# Nanobody design against small nuclear ribonucleoprotein E

Target, small nuclear ribonucleoprotein E: MLQSVLLLCFSLSAVLQNLIFRYLQNRSRIQVWLYEQVNMRIEGCIIGFDEYMNLVLDDAEEIHSKTKSRKQLGRIMLKGDNITLLQSVSN

Starting nanobody (numbered sequentially along the chain): EVQLVESGGGLVQAGGSLRLSCAASGFTIGSASTYWYRQAPGKEREWVAAITSGGKTFYADSVKGRFTISRDNSKNTVYLQMNSLKPEDTAVYYCNVLYPLSPNDIPDYWGQGTQVTVSS

This is the structural model for those sequences.
């Protein structure tokens, strides 16, 4: 199963669209890497998206890579132009 | 006040068609993505279809080719045209909108649901 997809911030391919739909449909928890944020990532469940790859995550957490500390963020929207990578946490 | 009202559900024979409506008030439905979900008794709610603010449409594999989501901005309404209905399509159908007010304030709105029953 494809676990990760590199996103281009101004376009969405059919492969990326299908992956996001599968995450939405399966209620998968994902990790999101952000542009210029190498020391942390966001984890949460996708509950919404649009054609610009803006994502709404529920039960979101900010995860610091080295300390492994987690900060609860609740429900957040991530701007698609800041997203570099999506990855499933479960399996 | 924001409100979503589904309508158009009912009892239909297998192979038949129904058109569901999700009428919005208190906001412009085309400004956000709209989602259709369904929930059968004893099962978890499942995603069915989506239409984005830009008008792109997406479907679950189980309904692709049979269901069509559309939007009429002049009526502030999203539709789900359901063709070739099967008994396994029996469920309460809900529309849902996520409306980001800010990156940290994203209220979601749900309609009350409309029952669809497909008899064999």
């Amino acid at each position: 199963m494809l676990q990760s997809v590199l996103l281009l911030c101004f376009s969405l391919s059919a492969v990326l669209q299908n992956l996001i739909f599968r995450y939405l449909q399966n209620r998968s928890r994902i990790q999101v890497w952000l542009y210029e944020q190498v020391n942390m990532r966001i984890e949460g469940c996708i509950i919404g998206f649009d054609e610009y790859m803006n994502l709404v995550l529920d039960d979101a957490e900010e995860i610091h890579s080295k300390t492994k500390s987690r900060k609860q963020l609740g429900r957040i929207m991530l701007k698609g132009d800041n997203i570099t990578l999506l990855q499933s946490v479960s399996n | 006040e924001v409100q979503l009202v589904e309508s158009g559900g009912g009892l239909v024979q297998a192979g038949g068609s129904l058109r569901l409506s999700c009428a919005a008030s208190g906001f412009t439905i085309g400004s956000a993505s709209t989602y259709w979900y369904r929930q059968a008794p004893g099962k978890e709610r499942e995603w069915v279809a989506a239409i984005t603010s830009g008008g792109k449409t997406f479907y679950a594999d189980s309904v692709k080719g049979r269901f069509t989501i559309s939007r009429d901005n002049s009526k502030n309404t999203v539709y789900l045209q359901m063709n070739s209905l099967k008994p396994e399509d029996t469920a309460v159908y809900y529309c849902n909108v996520l409306y980001p007010l800010s990156p940290n304030d994203i209220p979601d709105y749900w309609g009350q649901g409309t029952q669809v029953t497909v008899s064999s």

All structures and binding effects described here are computed predictions, not measurements.

## Trial 1: F58M/D108Y

With F58M/D108Y, predicted binding is far weaker than for the starting design, which remains the template. In the template, F58 in CDR2 rests against target Q17, F21 and F49, while D108 in CDR3 forms a salt bridge with target R75. The variant gives up both an aromatic ring and a charge pair. It has no reliable modelled pose, and the effects of the two substitutions cannot be separated.

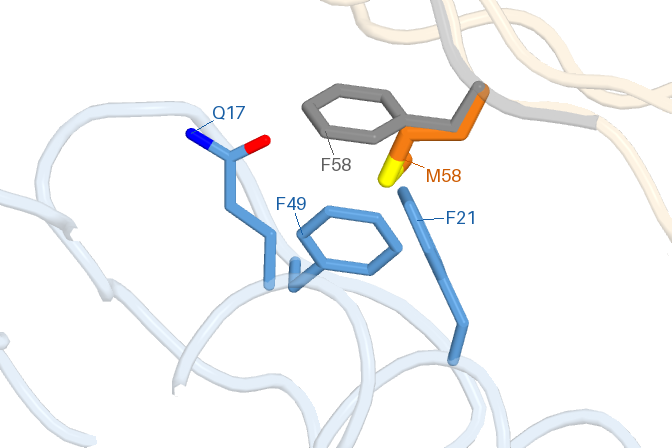
F58M laid onto the template's pose, with the old side chain in gray, the new one in orange and target Q17, F21 and F49 in blue. In every panel, a dashed line is a polar contact in that particular model; some don't hold up in repeat predictions, and the text doesn't count them.

## Trial 2: G54D/I106L

G54D/I106L is computed to be strongly unfavorable and is dropped. The backbone of G54 in CDR2 hydrogen-bonds to target E51, so aspartate here could bring two negative charges together. I106 in CDR3 lies against target V56, R75, I76 and M77, with a backbone hydrogen bond to R75, and leucine branches at a different carbon. Either change could disturb the fit, but the variant cannot be placed with confidence.

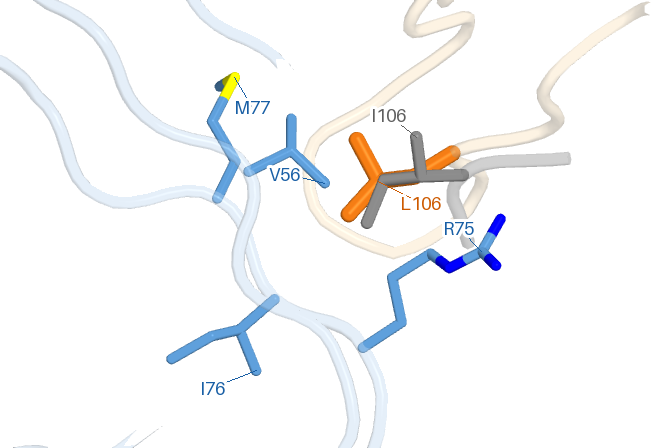
I106L beside target V56, R75, I76 and M77.

## Trial 3: I106F

I106F is inferior to the template by the score and is not kept. A broad, rigid ring replaces the isoleucine that fits against target V56, R75, I76 and M77, and no dependable pose emerges. Both side chains are hydrophobic, which suggests that shape matters at this patch.

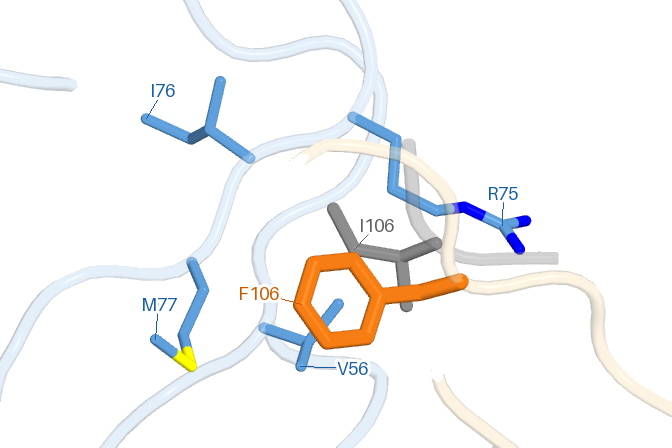
I106F with target V56, R75, I76 and M77.

## Trial 4: T52K

The T52K variant is expected to be a much weaker binder, so the template stands. T52 in CDR2 sits against target D50 and hydrogen-bonds to target E51. Lysine might seem a natural partner for two acids, yet the pose becomes uncertain. A short hydroxyl-bearing side chain probably fits where a long charged one cannot.

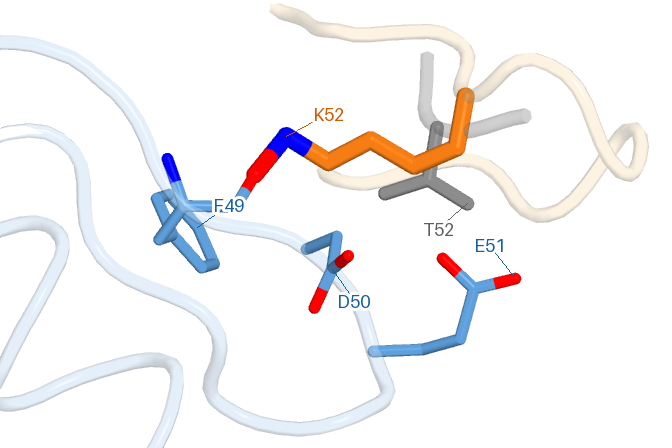
T52K near target F49, D50 and E51.

## Trial 5: K56D

K56D leaves predicted binding about the same and is not adopted. K56 in CDR2 only grazes target Q17 and E51, and the aspartate puts a like charge close to E51. That this reversal makes so little difference suggests that charge counts for little at this position.

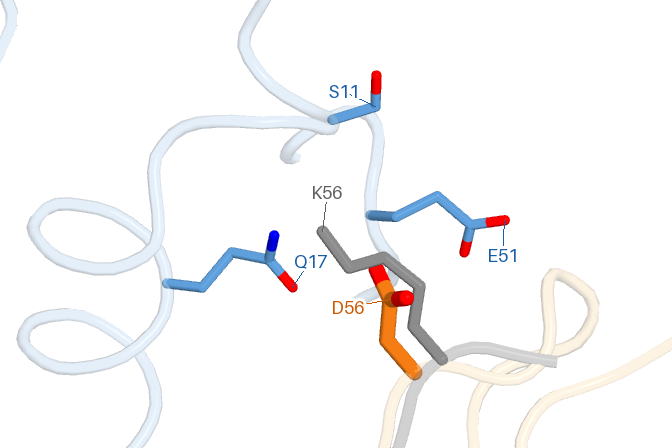
K56D with target S11, Q17 and E51.

## Trial 6: K56Y/P100I

K56Y/P100I is superior by the score and becomes the template. Where the lysine made only glancing contact, Y56 in CDR2 lies against target E51. In CDR3, P100 rested on target M77, whereas I100 meets target V56, a natural partner for an aliphatic side chain. Elsewhere, binder D108 gains packing against target R75, and binder G54 loses its hydrogen bond to E51. Better packing may explain the gain, but neither substitution can be credited alone.

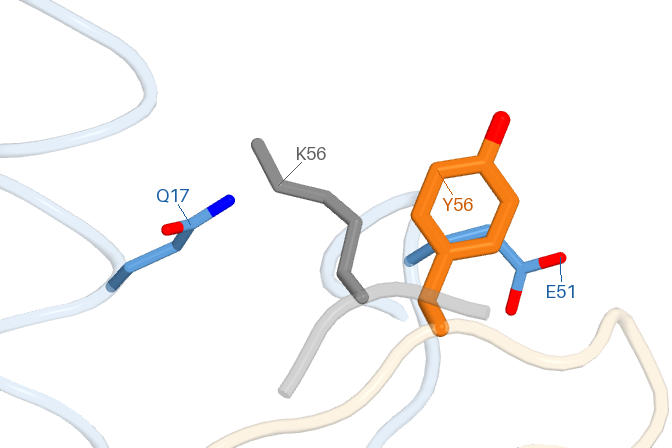
K56Y beside target Q17 and E51.

## Trial 7: T52K

On the new template, T52K is computed to be highly unfavorable and is discarded. It again removes the CDR2 threonine that touches target D50 and hydrogen-bonds to E51, and again the pose is unresolved. The same result in two backgrounds strengthens the inference that close fit matters more here than complementary charge.

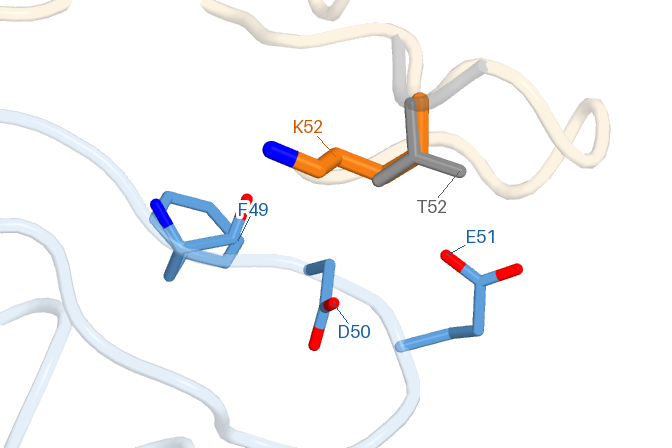
T52K laid onto the template's pose, with target F49, D50 and E51.

## Trial 8: Y35M/P103Y

Predicted binding is weaker with Y35M/P103Y, and the template is unchanged. Y35 in CDR1 covers target G48 and F49 and hydrogen-bonds to the F49 backbone. Methionine has no hydroxyl for that bond and only brushes target L24 and I47. In CDR3, Y103 keeps the backbone-to-backbone hydrogen bond that proline made with target M77.

Elsewhere, binder G54 regains its bond to target E51 and binder I100 reaches M77, while binder D108 loses its packing on target R75. The missing Y35 contacts are the likelier cause of the decline, though the pairing leaves this open.

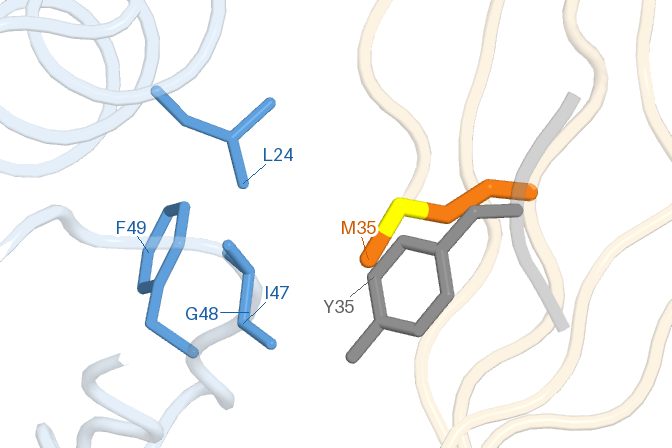
Y35M among target L24, I47, G48 and F49.

## Trial 9: I106V

I106V is expected to give a weaker binder and is set aside. Valine keeps this CDR3 position's contacts with target V56 and R75, including the backbone hydrogen bond, but no longer reaches I76 or M77. Binder I100 picks up contact with M77, apparently without making up the loss. With one carbon fewer, valine seems to underfill a site that the larger phenylalanine also suits poorly.

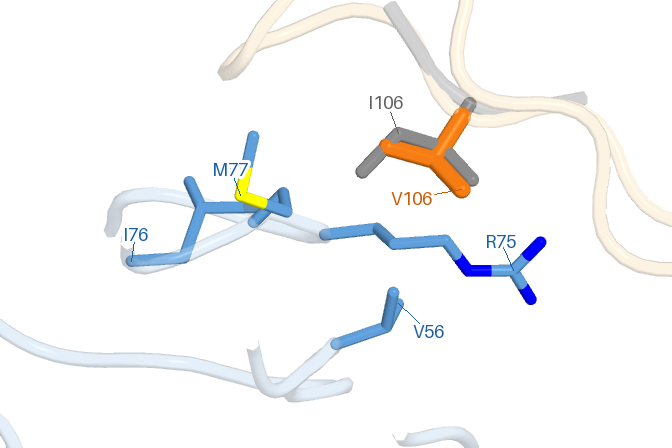
I106V against target V56, R75, I76 and M77.

## Trial 10: Y35R/Y56F

By the score, Y35R/Y56F is far inferior, so the template is retained. Arginine replaces the CDR1 ring on target G48 and F49 with a flexible, charged chain, putting the hydrogen bond to the F49 backbone at risk. In CDR2, phenylalanine preserves the ring that lay on target E51 but lacks its hydroxyl. Y35R is the more drastic change chemically, although with no trustworthy pose and two substitutions the cause is uncertain.

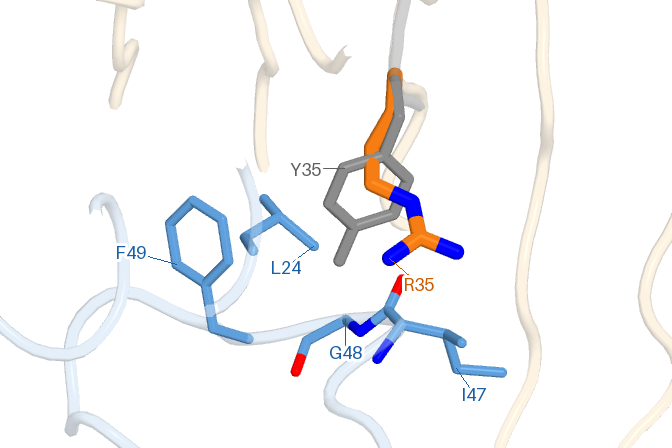
Y35R laid onto the template's pose, with target L24, I47, G48 and F49.

## Trial 11: N96L

N96L makes predicted binding much weaker and is not carried forward. N96 in CDR3 makes only marginal contact with target I47, and the leucine variant has no well-defined pose. So light a contact does not explain so large a loss. The asparagine may help to support the nanobody's own loop.

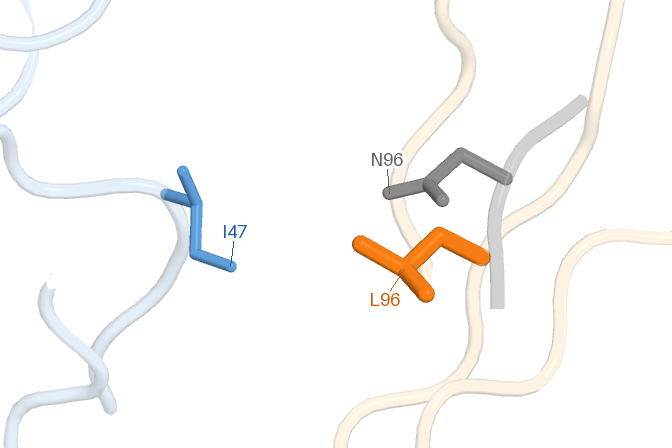
N96L near target I47.

## Trial 12: I100R

I100R is computed to be very unfavorable, leaving the template as it is. I100 in CDR3 leans on target V56, and with arginine the complex cannot be modelled reliably. A long, charged side chain is probably ill suited to the nonpolar surface of target V56 and M77, where isoleucine and proline have each found contact.

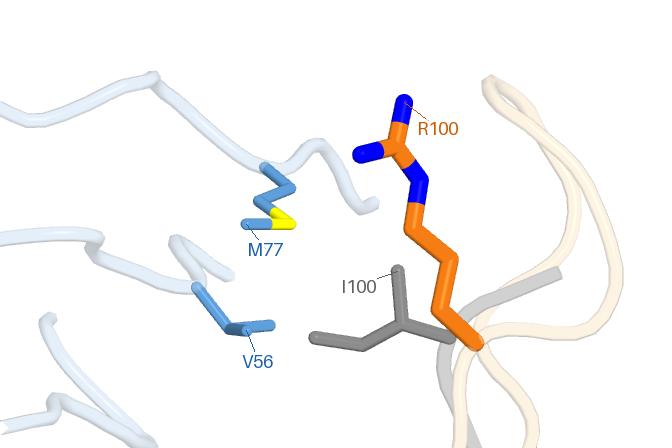
I100R with target V56 and M77.

## Trial 13: Y35V

With Y35V, the nanobody is expected to be a far weaker binder, and the substitution is dropped. Valine has neither tyrosine's reach toward target G48 and F49 nor a hydroxyl to bond with the F49 backbone, and no convincing pose is found. This single change supports the view that losing the CDR1 tyrosine also contributed in the methionine and arginine variants.

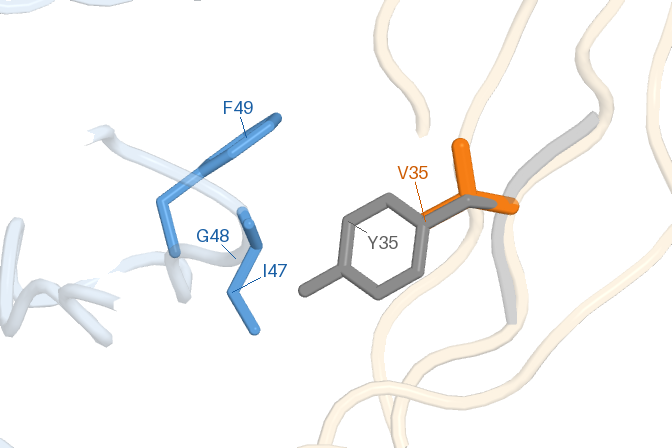
Y35V laid onto the template's pose, with target I47, G48 and F49.

## Trial 14: D108S

Predicted binding is stronger with D108S, which joins K56Y/P100I in the template. D108 in CDR3 lay against target R75 and formed a salt bridge with it, whereas serine hardly reaches the arginine. The contacts alone do not account for the gain. One possibility is that the salt bridge repays little of the cost of drawing charged groups out of water, and that a small side chain lets the loop settle more easily.

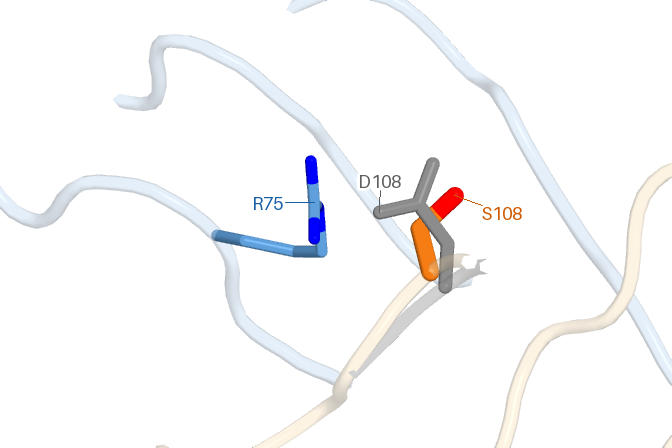
D108S beside target R75.

## Trial 15: S108T

S108T is inferior by the score, so serine stays. Threonine turns this CDR3 position's faint contact with target R75 into packing and a hydrogen bond. Both aspartate and threonine thus engage R75 more than serine does, and both fare worse. Added contact here apparently brings no net benefit, though the reason is unclear.

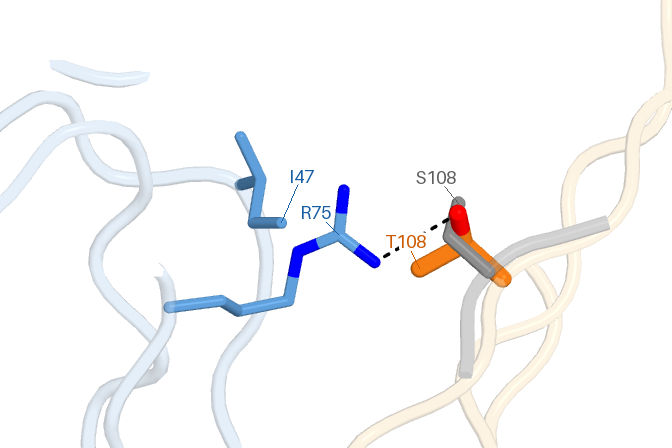
S108T with target I47 and R75.

## Trial 16: I106Y/S108D

I106Y/S108D is computed to be markedly unfavorable and is not retained. Both positions are in CDR3. Tyrosine brings a bulky ring to the site where isoleucine meets target V56, R75, I76 and M77, and aspartate restores the charge near R75. The pose is too uncertain to show new contacts. Both substitutions probably contribute, since aspartate has already scored below serine at 108, and phenylalanine below isoleucine at 106.

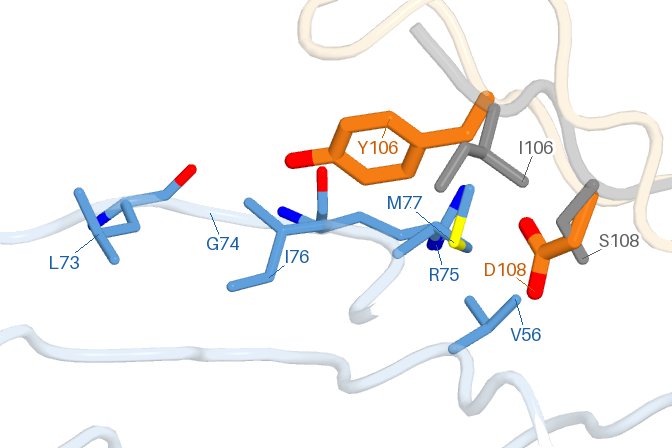
I106Y/S108D laid onto the template's pose, with target V56, L73, G74, R75, I76 and M77.

## Trial 17: T57P

The T57P variant is expected to be a stronger binder and becomes the template. Neither threonine nor proline at this CDR2 position makes steady contact with the target. However, binder W47 in the framework gains contact with target F49, and the neighboring binder F58 gains contact with target E51. Proline restricts the backbone, so it may act indirectly by holding these aromatic side chains in a better position.

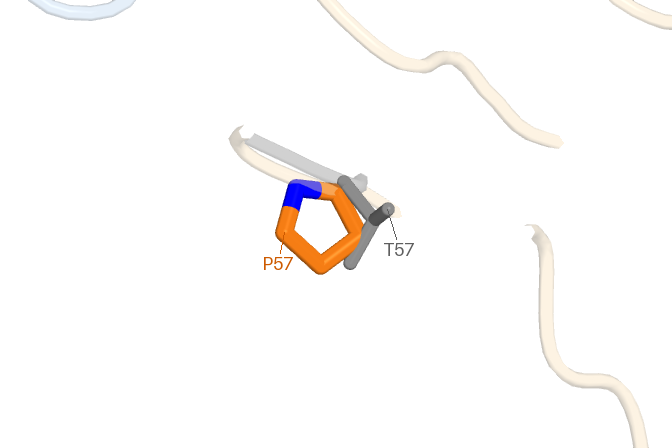
T57P, with no target residue close enough to be drawn.

## The best design and what the target favors

The best design carries K56Y/T57P/P100I/D108S. Its predicted binding is far stronger than that of the starting nanobody, and its interface is modelled with moderate confidence.

Final sequence: EVQLVESGGGLVQAGGSLRLSCAASGFTIGSASTYWYRQAPGKEREWVAAITSGGYPFYADSVKGRFTISRDNSKNTVYLQMNSLKPEDTAVYYCNVLYILSPNDIPSYWGQGTQVTVSS

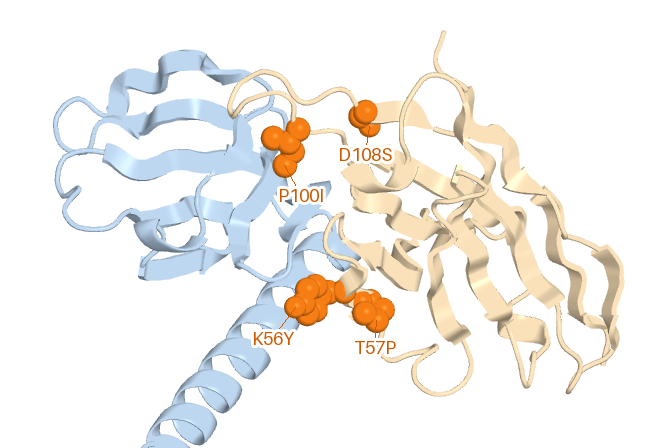
The whole final complex, with the target in pale blue, the binder in pale orange and the side chains that differ from the start as orange spheres.

The predictions favor aromatic side chains around target F49. Binder Y35 covers the strand at G48 and F49 and hydrogen-bonds to its backbone, and every variant lacking this tyrosine fares worse. Binder W47 and F58 bridge F49 and the helix bearing F21, while binder A50 adds contact with F49. Framework residues E44 and R45 hold target R27 through a salt bridge and a backbone hydrogen bond, respectively. Of these positions, only 35 is tested on its own.

At target D50 and E51, the predictions favor the short, polar T52 on the binder, with Y56 lying against E51 and P57 possibly stiffening the loop. On the strand surface formed by target I47, V56, I76 and M77, they favor aliphatic CDR3 residues: L98, I100 and especially I106, which outperforms both smaller and aromatic replacements. Binder P103 and I106 also supply backbone hydrogen bonds to target M77 and R75.

The predictions argue against lysine at binder position 52, arginine at 100 and leucine in place of N96. At 108, a small serine is preferred to the aspartate or threonine that engages target R75. Overall, they favor a close fit of shape over added charge pairs.